Our starting design was a nanobody directed at a bacterial histidine kinase. Every structure and binding effect described here came from computation, and none from experiment.

The target: MTEDLAELIFEQAPDAIIFADLAGAIRAWNAGAERVFGHTAAEAIGQHLDLIIPEQFREAHWRGYSRALAAGETKYQGQVLPTRAVRRDGETIYVELSFAIIHGREGGGVIGALAHARDITERWIREREQRRELRDLQQRASGDTRATPQTTHTGQPHS

The starting nanobody: EVQLVESGGGLVQAGGSLRLSCAASGFTVSLYTVGWYRQAPGKQRVVVASISSTGTLFYPDSVKGRFTISRDNAKNTVYLQMNSLKPEDTAVYYCAKIRQISPDFNHWGQGTQVTVSS

The predicted pose of the binder on its target:
């Protein structure tokens, strides 16, 4: 009964929850992860996290992943980071991503990493457009200076 | 206790059809990903169909268009309809409740043999 409750909570949690082991192989993938990334659990479990990482970010991701596992912690613990990801159909999406390093039972070491993700693609696009509109209005109002586009934080999270 | 009992296997000629059944108890099939896997002699157990808690279906290319997974929530049962069977479909077929936390702890049935003669 308690095992069934934990599985129900995990599966039905509103956001994506992914657990990957020391090798980066996906070992847990809830219904939220299916909705966000498009892969079913049967497809995703056993595959590596490259499945959802844009190719250009994979090297940096794995370096950060290995560092966090070796240290037993991540400098991003509890933080929510906007990150680009790729869906099953190849579409680029933006997710708010948070991490935790997971430790085994008493006396056990690190067993992997947990990621929690929420799809923020629509919000991200809307906020980017609003910033563009504000810069355009400021540029017209100033007359003397042209506003430089501000870079928002984007990038792959460190695992 | 989670239990999965497969039935419906047997000997069939190439081009034929079989329908496998997986009677589940100890959990509600509609709340989890349930899948059909097969294992040929000397090979790894591989997925051939799954239906997720959201109703999403998955089939590898080797069986897409020939195999259909479905479920009957009232009977807590999952089915695999296998059409246009080929000798390479010969395997033990297993039903599984896929543990969303770890695949090493999937709940498996005992399997049902499917043999496709040429």
């Amino acid at each position: 009964m308690t095992e069934d409750l934990a599985e129900l909570i995990f599966e039905q949690a509103p956001d994506a929850i992914i657990f990957a082991d020391l090798a980066g192989a996906i070992r847990a993938w809830n219904a939220g992860a299916e909705r966000v990334f498009g892969h079913t659990a049967a497809e995703a479990i056993g595959q590596h996290l490259d499945l959802i990482i844009p190719e250009q970010f994979r090297e940096a991701h794995w370096r950060g992943y290995s560092r966090a596992l070796a240290a037993g912690e991540t400098k991003y613990q509890g933080q929510v980071l906007p990150t680009r990801a790729v869906r099953r159909d190849g579409e680029t999406i933006y997710v708010e991503l948070s991490f935790a390093i997971i430790h085994g039972r008493e006396g056990g070491g690190v067993i992997g990493a947990l990621a929690h993700a929420r799809d923020i693609t629509e919000r991200w696009i809307r906020e980017r457009e609003q910033r563009r509109e504000l810069r355009d209005l400021q540029q017209r109002a100033s007359g003397d200076t042209r506003a430089t586009p501000q870079t928002t934080h984007t990038g792959q999270p460190h695992s | 206790e989670v239990q999965l009992v497969e039935s419906g296997g047997g000997l069939v000629q190439a081009g034929g059809s079989l329908r496998l059944s997986c009677a589940a108890s100890g959990f509600t099939v509609s709340l989890y990903t349930v899948g059909w896997y097969r294992q040929a002699p000397g090979k790894q157990r591989v997925v051939v169909a799954s239906i997720s808690s959201t109703g999403t279906l998955f089939y590898p290319d080797s069986v897409k268009g020939r195999f259909t997974i479905s479920r009957d929530n009232a009977k807590n049962t999952v089915y695999l309809q296998m059409n246009s069977l080929k000798p390479e479909d010969t395997a033990v077929y297993y039903c599984a409740k896929i543990r969303q936390i770890s695949p090493d702890f999937n709940h498996w049935g005992q399997g049902t043999q499917v043999t496709v003669s040429s």

Numbering runs sequentially along each chain, without an antibody scheme. All three binding loops met a largely acidic surface. CDR1 lay against the target helix bearing Glu7 and Leu8, while CDR2 hydrogen-bonded to the target's Glu11 and Glu34. CDR3 formed salt bridges with target Glu7, covered Phe10 and reached the backbone of Trp29. This design was our first lead.

## Design 1: Positions 32 and 58

Following swaps of tyrosine 32 to phenylalanine and phenylalanine 58 to isoleucine, the nanobody was predicted to bind more weakly. Tyr32 had hydrogen-bonded to target Asp4, and Phe58 had rested against target Glu43. The variant could not be placed reliably, so losing the hydroxyl at 32, the ring at 58, or both may have mattered.

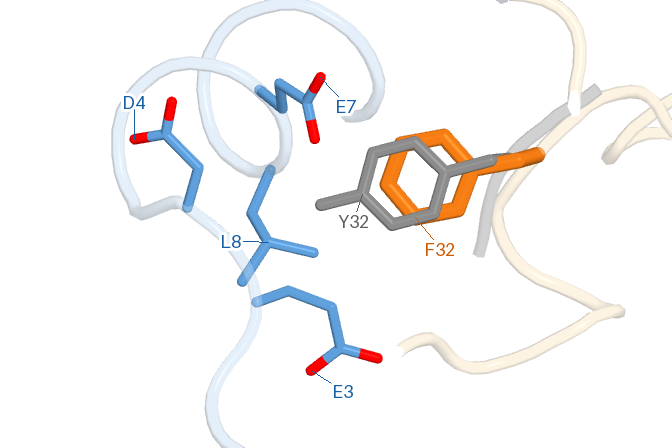
Tyrosine 32 to phenylalanine near target Asp4, Glu7 and Leu8, with the old side chain gray, the new orange and the target blue. Dashes in these pictures mark polar contacts in a single prediction; some don't hold up in repeat predictions, and the text doesn't count them.

## Design 2: Positions 26 and 58

Next to the current lead, the variant with glycine 26 to valine and phenylalanine 58 to tyrosine bound better in the model. Val26 grazed the target's N-terminus, where glycine had made no stable contact. Tyr58 kept target Glu43 and added Thr40, a polar patch that may suit a hydroxyl-bearing ring. Neither swap was tested alone, and both were carried forward.

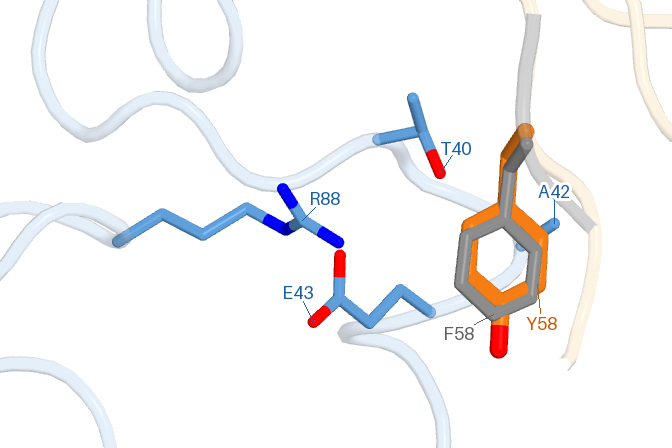
Phenylalanine 58 to tyrosine, beside target Thr40, Ala42 and Glu43.

## Design 3: Position 58

Tyrosine 58 to histidine was computed to be strongly affinity-reducing. Tyrosine had lain across target Thr40 and Glu43, and histidine gave no dependable structure. Perhaps its smaller ring could not span that patch.

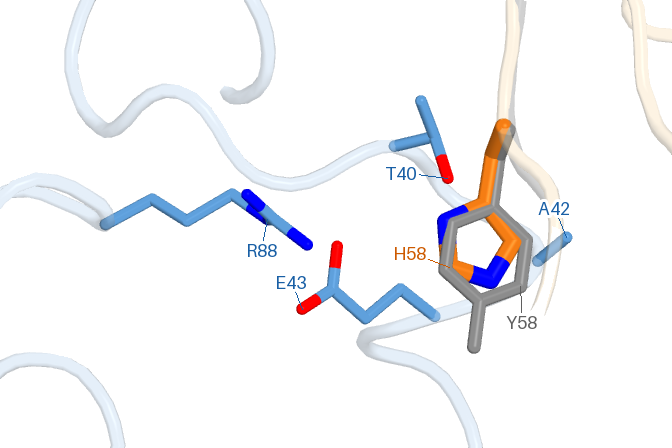
Tyrosine 58 to histidine, beside target Thr40 and Glu43.

## Design 4: Position 58

Against the current lead, tyrosine 58 to asparagine lost heavily on predicted binding. Its placement was uncertain, but the result suggested that a small polar group could not replace a broad ring against target Thr40 and Glu43.

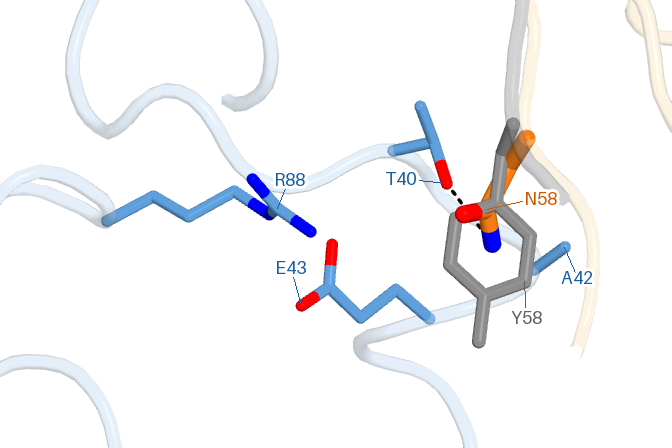
Tyrosine 58 to asparagine, beside target Thr40 and Glu43.

## Design 5: Position 32

After swapping tyrosine 32 to proline, modelled binding was far weaker. In the current lead, Tyr32 hydrogen-bonded to target Glu3 and leaned on Leu8. Proline lacks the aromatic ring and hydroxyl and may also have distorted CDR1, though no reliable structure showed this.

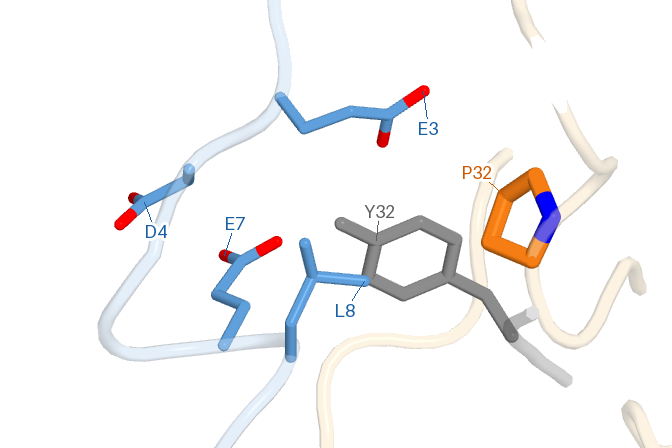
Tyrosine 32 to proline, laid onto the earlier pose near target Glu3 and Leu8.

## Design 6: Positions 26 and 58

Compared with the current lead, the design with valine 26 to serine and tyrosine 58 to serine was expected to bind worse. Its contacts were unresolved. Val26 had only brushed the target, so losing the ring against target Thr40 and Glu43 seemed the likelier cause.

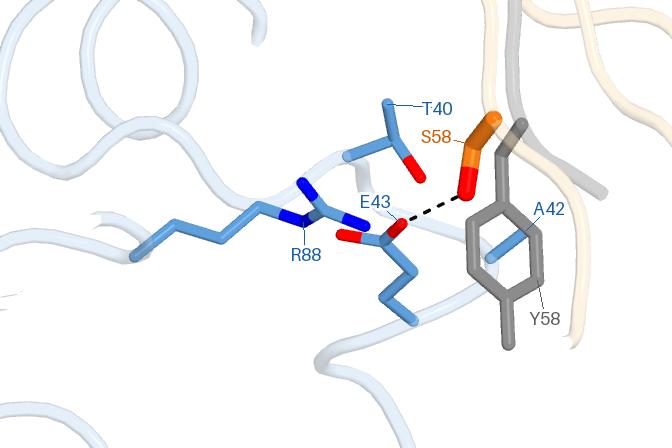
Tyrosine 58 to serine, beside target Thr40 and Glu43.

## Design 7: Position 32

Tyrosine 32 to tryptophan sharply reduced predicted affinity. No trustworthy arrangement emerged. Tryptophan is aromatic too, but bulkier and without a hydroxyl, so it may have been unable to engage target Glu3 and Leu8 as tyrosine had.

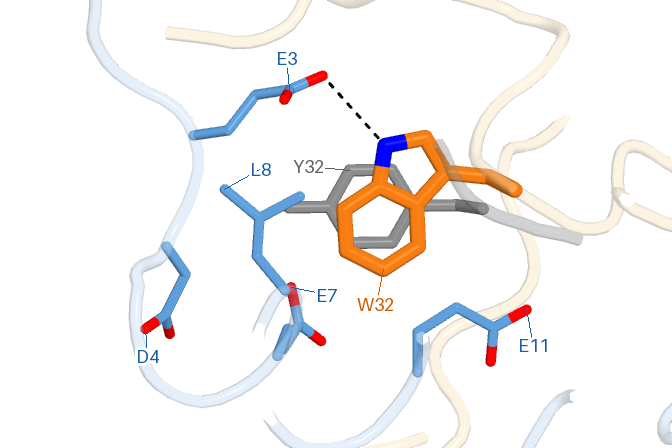
Tyrosine 32 to tryptophan, near target Glu3, Leu8 and Glu11.

## Design 8: Position 106

Asparagine 106 to tyrosine beat the current lead on predicted binding by a wide margin, and was carried forward. Asparagine had made no lasting contact, and tyrosine merely skimmed target Ile45. Elsewhere, binder Ile98 gained target Ala41, and binder Gln100 gained target Ala28 and a backbone hydrogen bond to Glu7. The binder's Lys97 and Arg99 lost their salt bridges to that glutamate. The benefit may therefore have come from CDR3 settling differently.

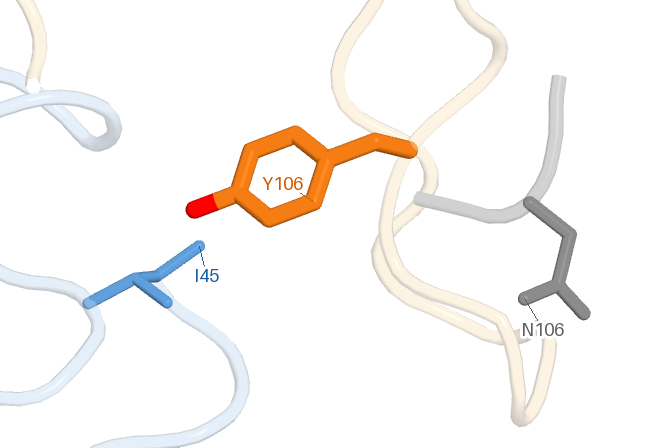
Asparagine 106 to tyrosine near target Ile45, with the old binder laid onto the new pose.

## Design 9: Position 32

Following tyrosine 32 to valine, the nanobody was predicted to bind far more weakly. Valine held neither target Glu3 nor Leu8, and binder Thr28 also lost its hydrogen bonds to Glu3. Tyrosine's reach apparently helped keep this part of CDR1 against the target.

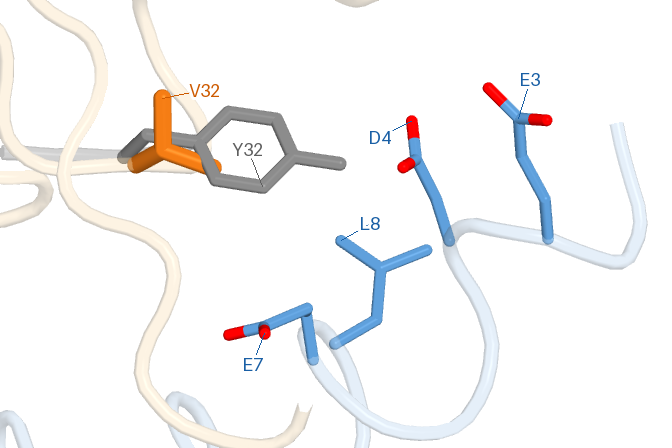
Tyrosine 32 to valine, near target Glu3 and Leu8.

## Design 10: Positions 53 and 56

Next to the current lead, the variant with serine 53 to glycine and threonine 56 to lysine bound far worse in the model. Glycine gave up the hydrogen bond to target Glu11. Lys56 still touched target Glu34 and Thr40, but hydrogen-bonded to the backbone of Gly38 instead of to Glu34. Both swaps removed a hydroxyl paired with a glutamate, a plausible cost.

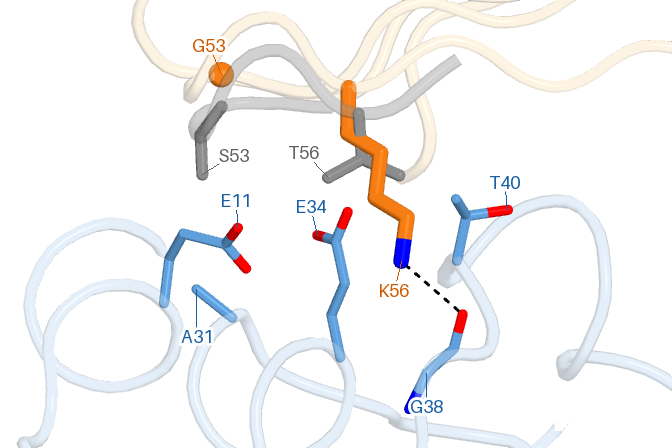
Serine 53 to glycine and threonine 56 to lysine, near target Glu11, Glu34 and Gly38.

## Design 11: Positions 27 and 31

Together, phenylalanine 27 to isoleucine and leucine 31 to arginine were computed to be roughly affinity-neutral. Ile27 sat against target Glu3, which phenylalanine had only grazed. Arg31 kept leucine's contact with target Leu8 and added a salt bridge to Glu3. Losses in CDR3, including packing against target Ala28 and Trp29, may have offset these gains. The current lead stayed.

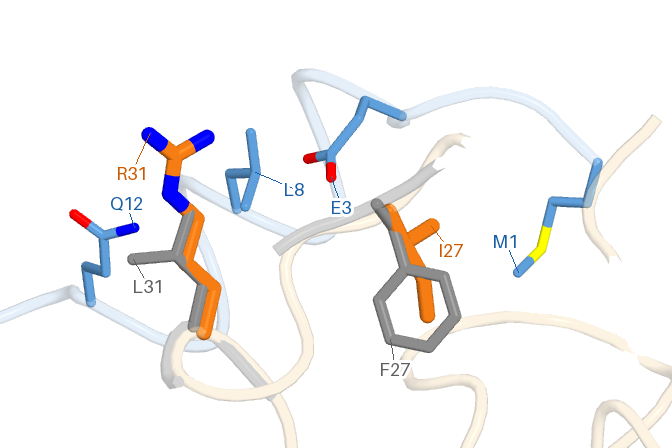
Phenylalanine 27 to isoleucine and leucine 31 to arginine, near target Glu3 and Leu8.

## Design 12: Position 52

Against the current lead, serine 52 to lysine lost badly on predicted binding. Serine's hydrogen bond to target Glu34 gave way to salt bridges with Glu11 and Glu34. That sounds attractive, but neighbouring binder Ser53 lost its hold on Glu11. The long lysine seemingly disrupted a close fit that opposite charge could not make up for.

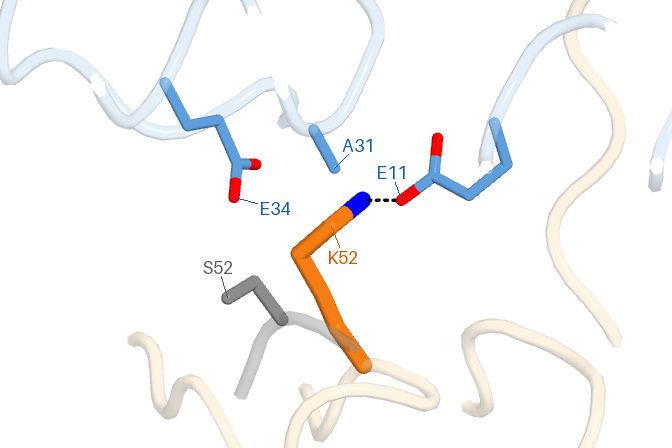
Serine 52 to lysine, beside target Glu11, Ala31 and Glu34.

## Design 13: Positions 50 and 101

After serine 50 to threonine and isoleucine 101 to phenylalanine, modelled binding was weaker. Thr50 firmed up a faint contact with target Ala42. Phe101 kept target Phe10 but shifted toward Arg27 and Ala28, giving up isoleucine's contact with Ala6 and backbone hydrogen bond to Glu7. Leaving that helix may have hurt, though either swap could have been responsible.

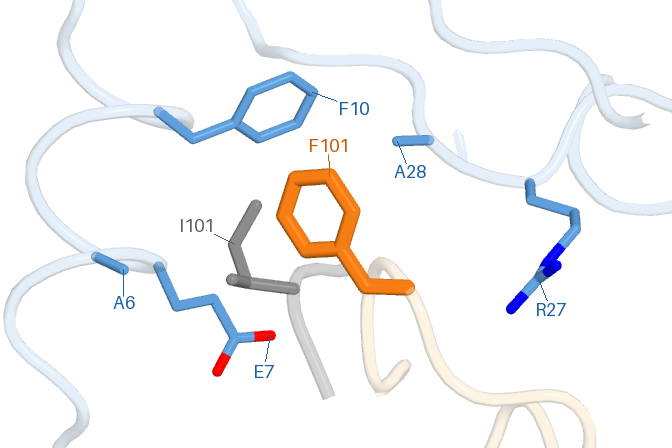
Isoleucine 101 to phenylalanine, among target Glu7, Phe10, Arg27 and Ala28.

## Design 14: Positions 53 and 54

Beside the current lead, the design with serine 53 to asparagine and threonine 54 to arginine was expected to bind far worse. The original residues had hydrogen-bonded to target Glu11 and Glu34, respectively. Larger side chains may have fitted poorly, but the modelled complex was too uncertain to tell.

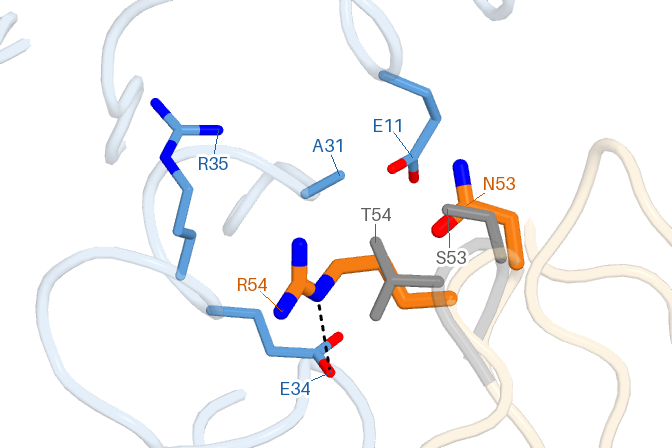
Serine 53 to asparagine and threonine 54 to arginine, near target Glu11, Glu34 and Arg35.

## Design 15: Position 100

Glutamine 100 to tryptophan greatly reduced computed affinity. Gln100 had nestled among target Phe10, Ala28 and Trp29, hydrogen-bonding to Glu7 and the Trp29 backbone. The variant had no dependable placement, possibly because a bulky ring could not stand in for that slender amide.

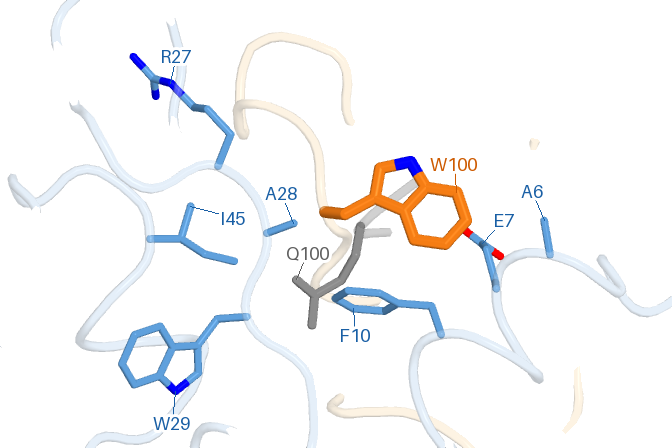
Glutamine 100 to tryptophan, among target Glu7, Phe10, Ala28 and Trp29.

## Design 16: Positions 50 and 99

Against the current lead, serine 50 to glycine with arginine 99 to lysine won on predicted binding, and both were carried forward. Before and after, these positions touched the target only lightly, around Ala42 and Glu7. However, binder Thr33 gained target Ala41 and Ala42, and binder Tyr58 also reached Ala42. The smaller side chains may have allowed a closer approach, though their shares could not be separated.

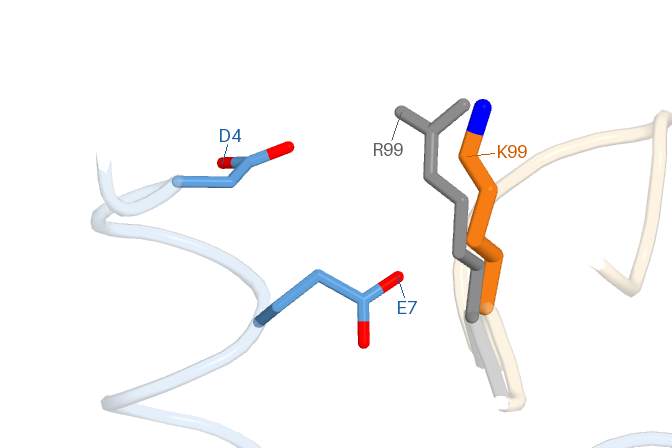
Arginine 99 to lysine, near target Asp4 and Glu7.

## Design 17: Positions 53 and 99

Following serine 53 to tyrosine and lysine 99 to asparagine, predicted binding weakened. Tyr53 spread over target Glu11, Gln12 and Ala31 but lacked serine's hydrogen bond. Asn99 left lysine's marginal position to engage target Phe10, Glu11 and Trp29, while binder Gln100 lost Phe10 and its bond to the Trp29 backbone. The new contacts perhaps displaced better ones.

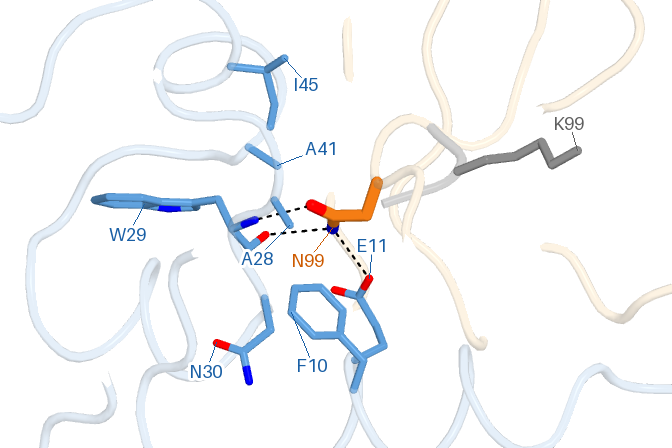
Lysine 99 to asparagine, near target Phe10, Glu11 and Trp29.

## Design 18: Positions 101 and 106

Next to the current lead, the variant with isoleucine 101 to phenylalanine and tyrosine 106 to alanine bound worse in the model. Phe101 again left target Ala6 and Glu7 for Arg27 and Ala28. Ala106 lost the light touch on target Ile45, and binder Ile98 lost target Ala41. Either swap may have unsettled CDR3.

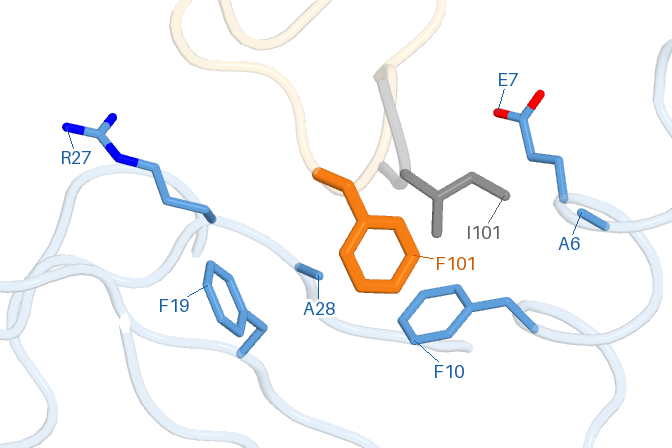
Isoleucine 101 to phenylalanine, among target Phe10, Phe19, Arg27 and Ala28.

## What this target wants

Design 16 was the best overall, predicted to bind far better than the start, with moderate confidence in its interface. It carried glycine 26 to valine, serine 50 to glycine, phenylalanine 58 to tyrosine, arginine 99 to lysine and asparagine 106 to tyrosine.

Its sequence: EVQLVESGGGLVQAGGSLRLSCAASVFTVSLYTVGWYRQAPGKQRVVVAGISSTGTLYYPDSVKGRFTISRDNAKNTVYLQMNSLKPEDTAVYYCAKIKQISPDFYHWGQGTQVTVSS

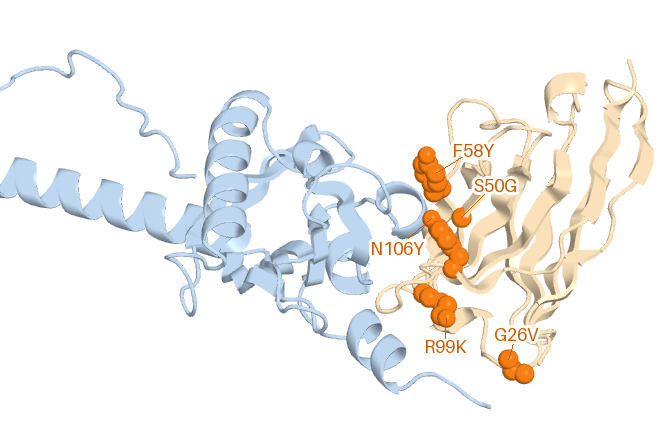
The final complex, with the target pale blue, the binder pale orange and side chains that differ from the start as orange spheres.

So what should you take away? The predictions favored tyrosine at binder position 32, against target Glu3 and Leu8, and at 58, across target Thr40, Ala42 and Glu43. They favored short hydroxyl side chains at binder positions 52, 53, 54 and 56, facing target Glu11 and Glu34. In CDR3, they preferred Gln100 and Ile101 around the target's Phe10, with Tyr106 at the edge. The binder's Gly50 and Lys99 were favored as a pair.

They argued against replacing either central tyrosine, putting bulky rings at 100 or 101, or adding long, positive side chains to CDR2 simply because the target is acidic. On this surface, a close fit appeared to matter more than extra charge.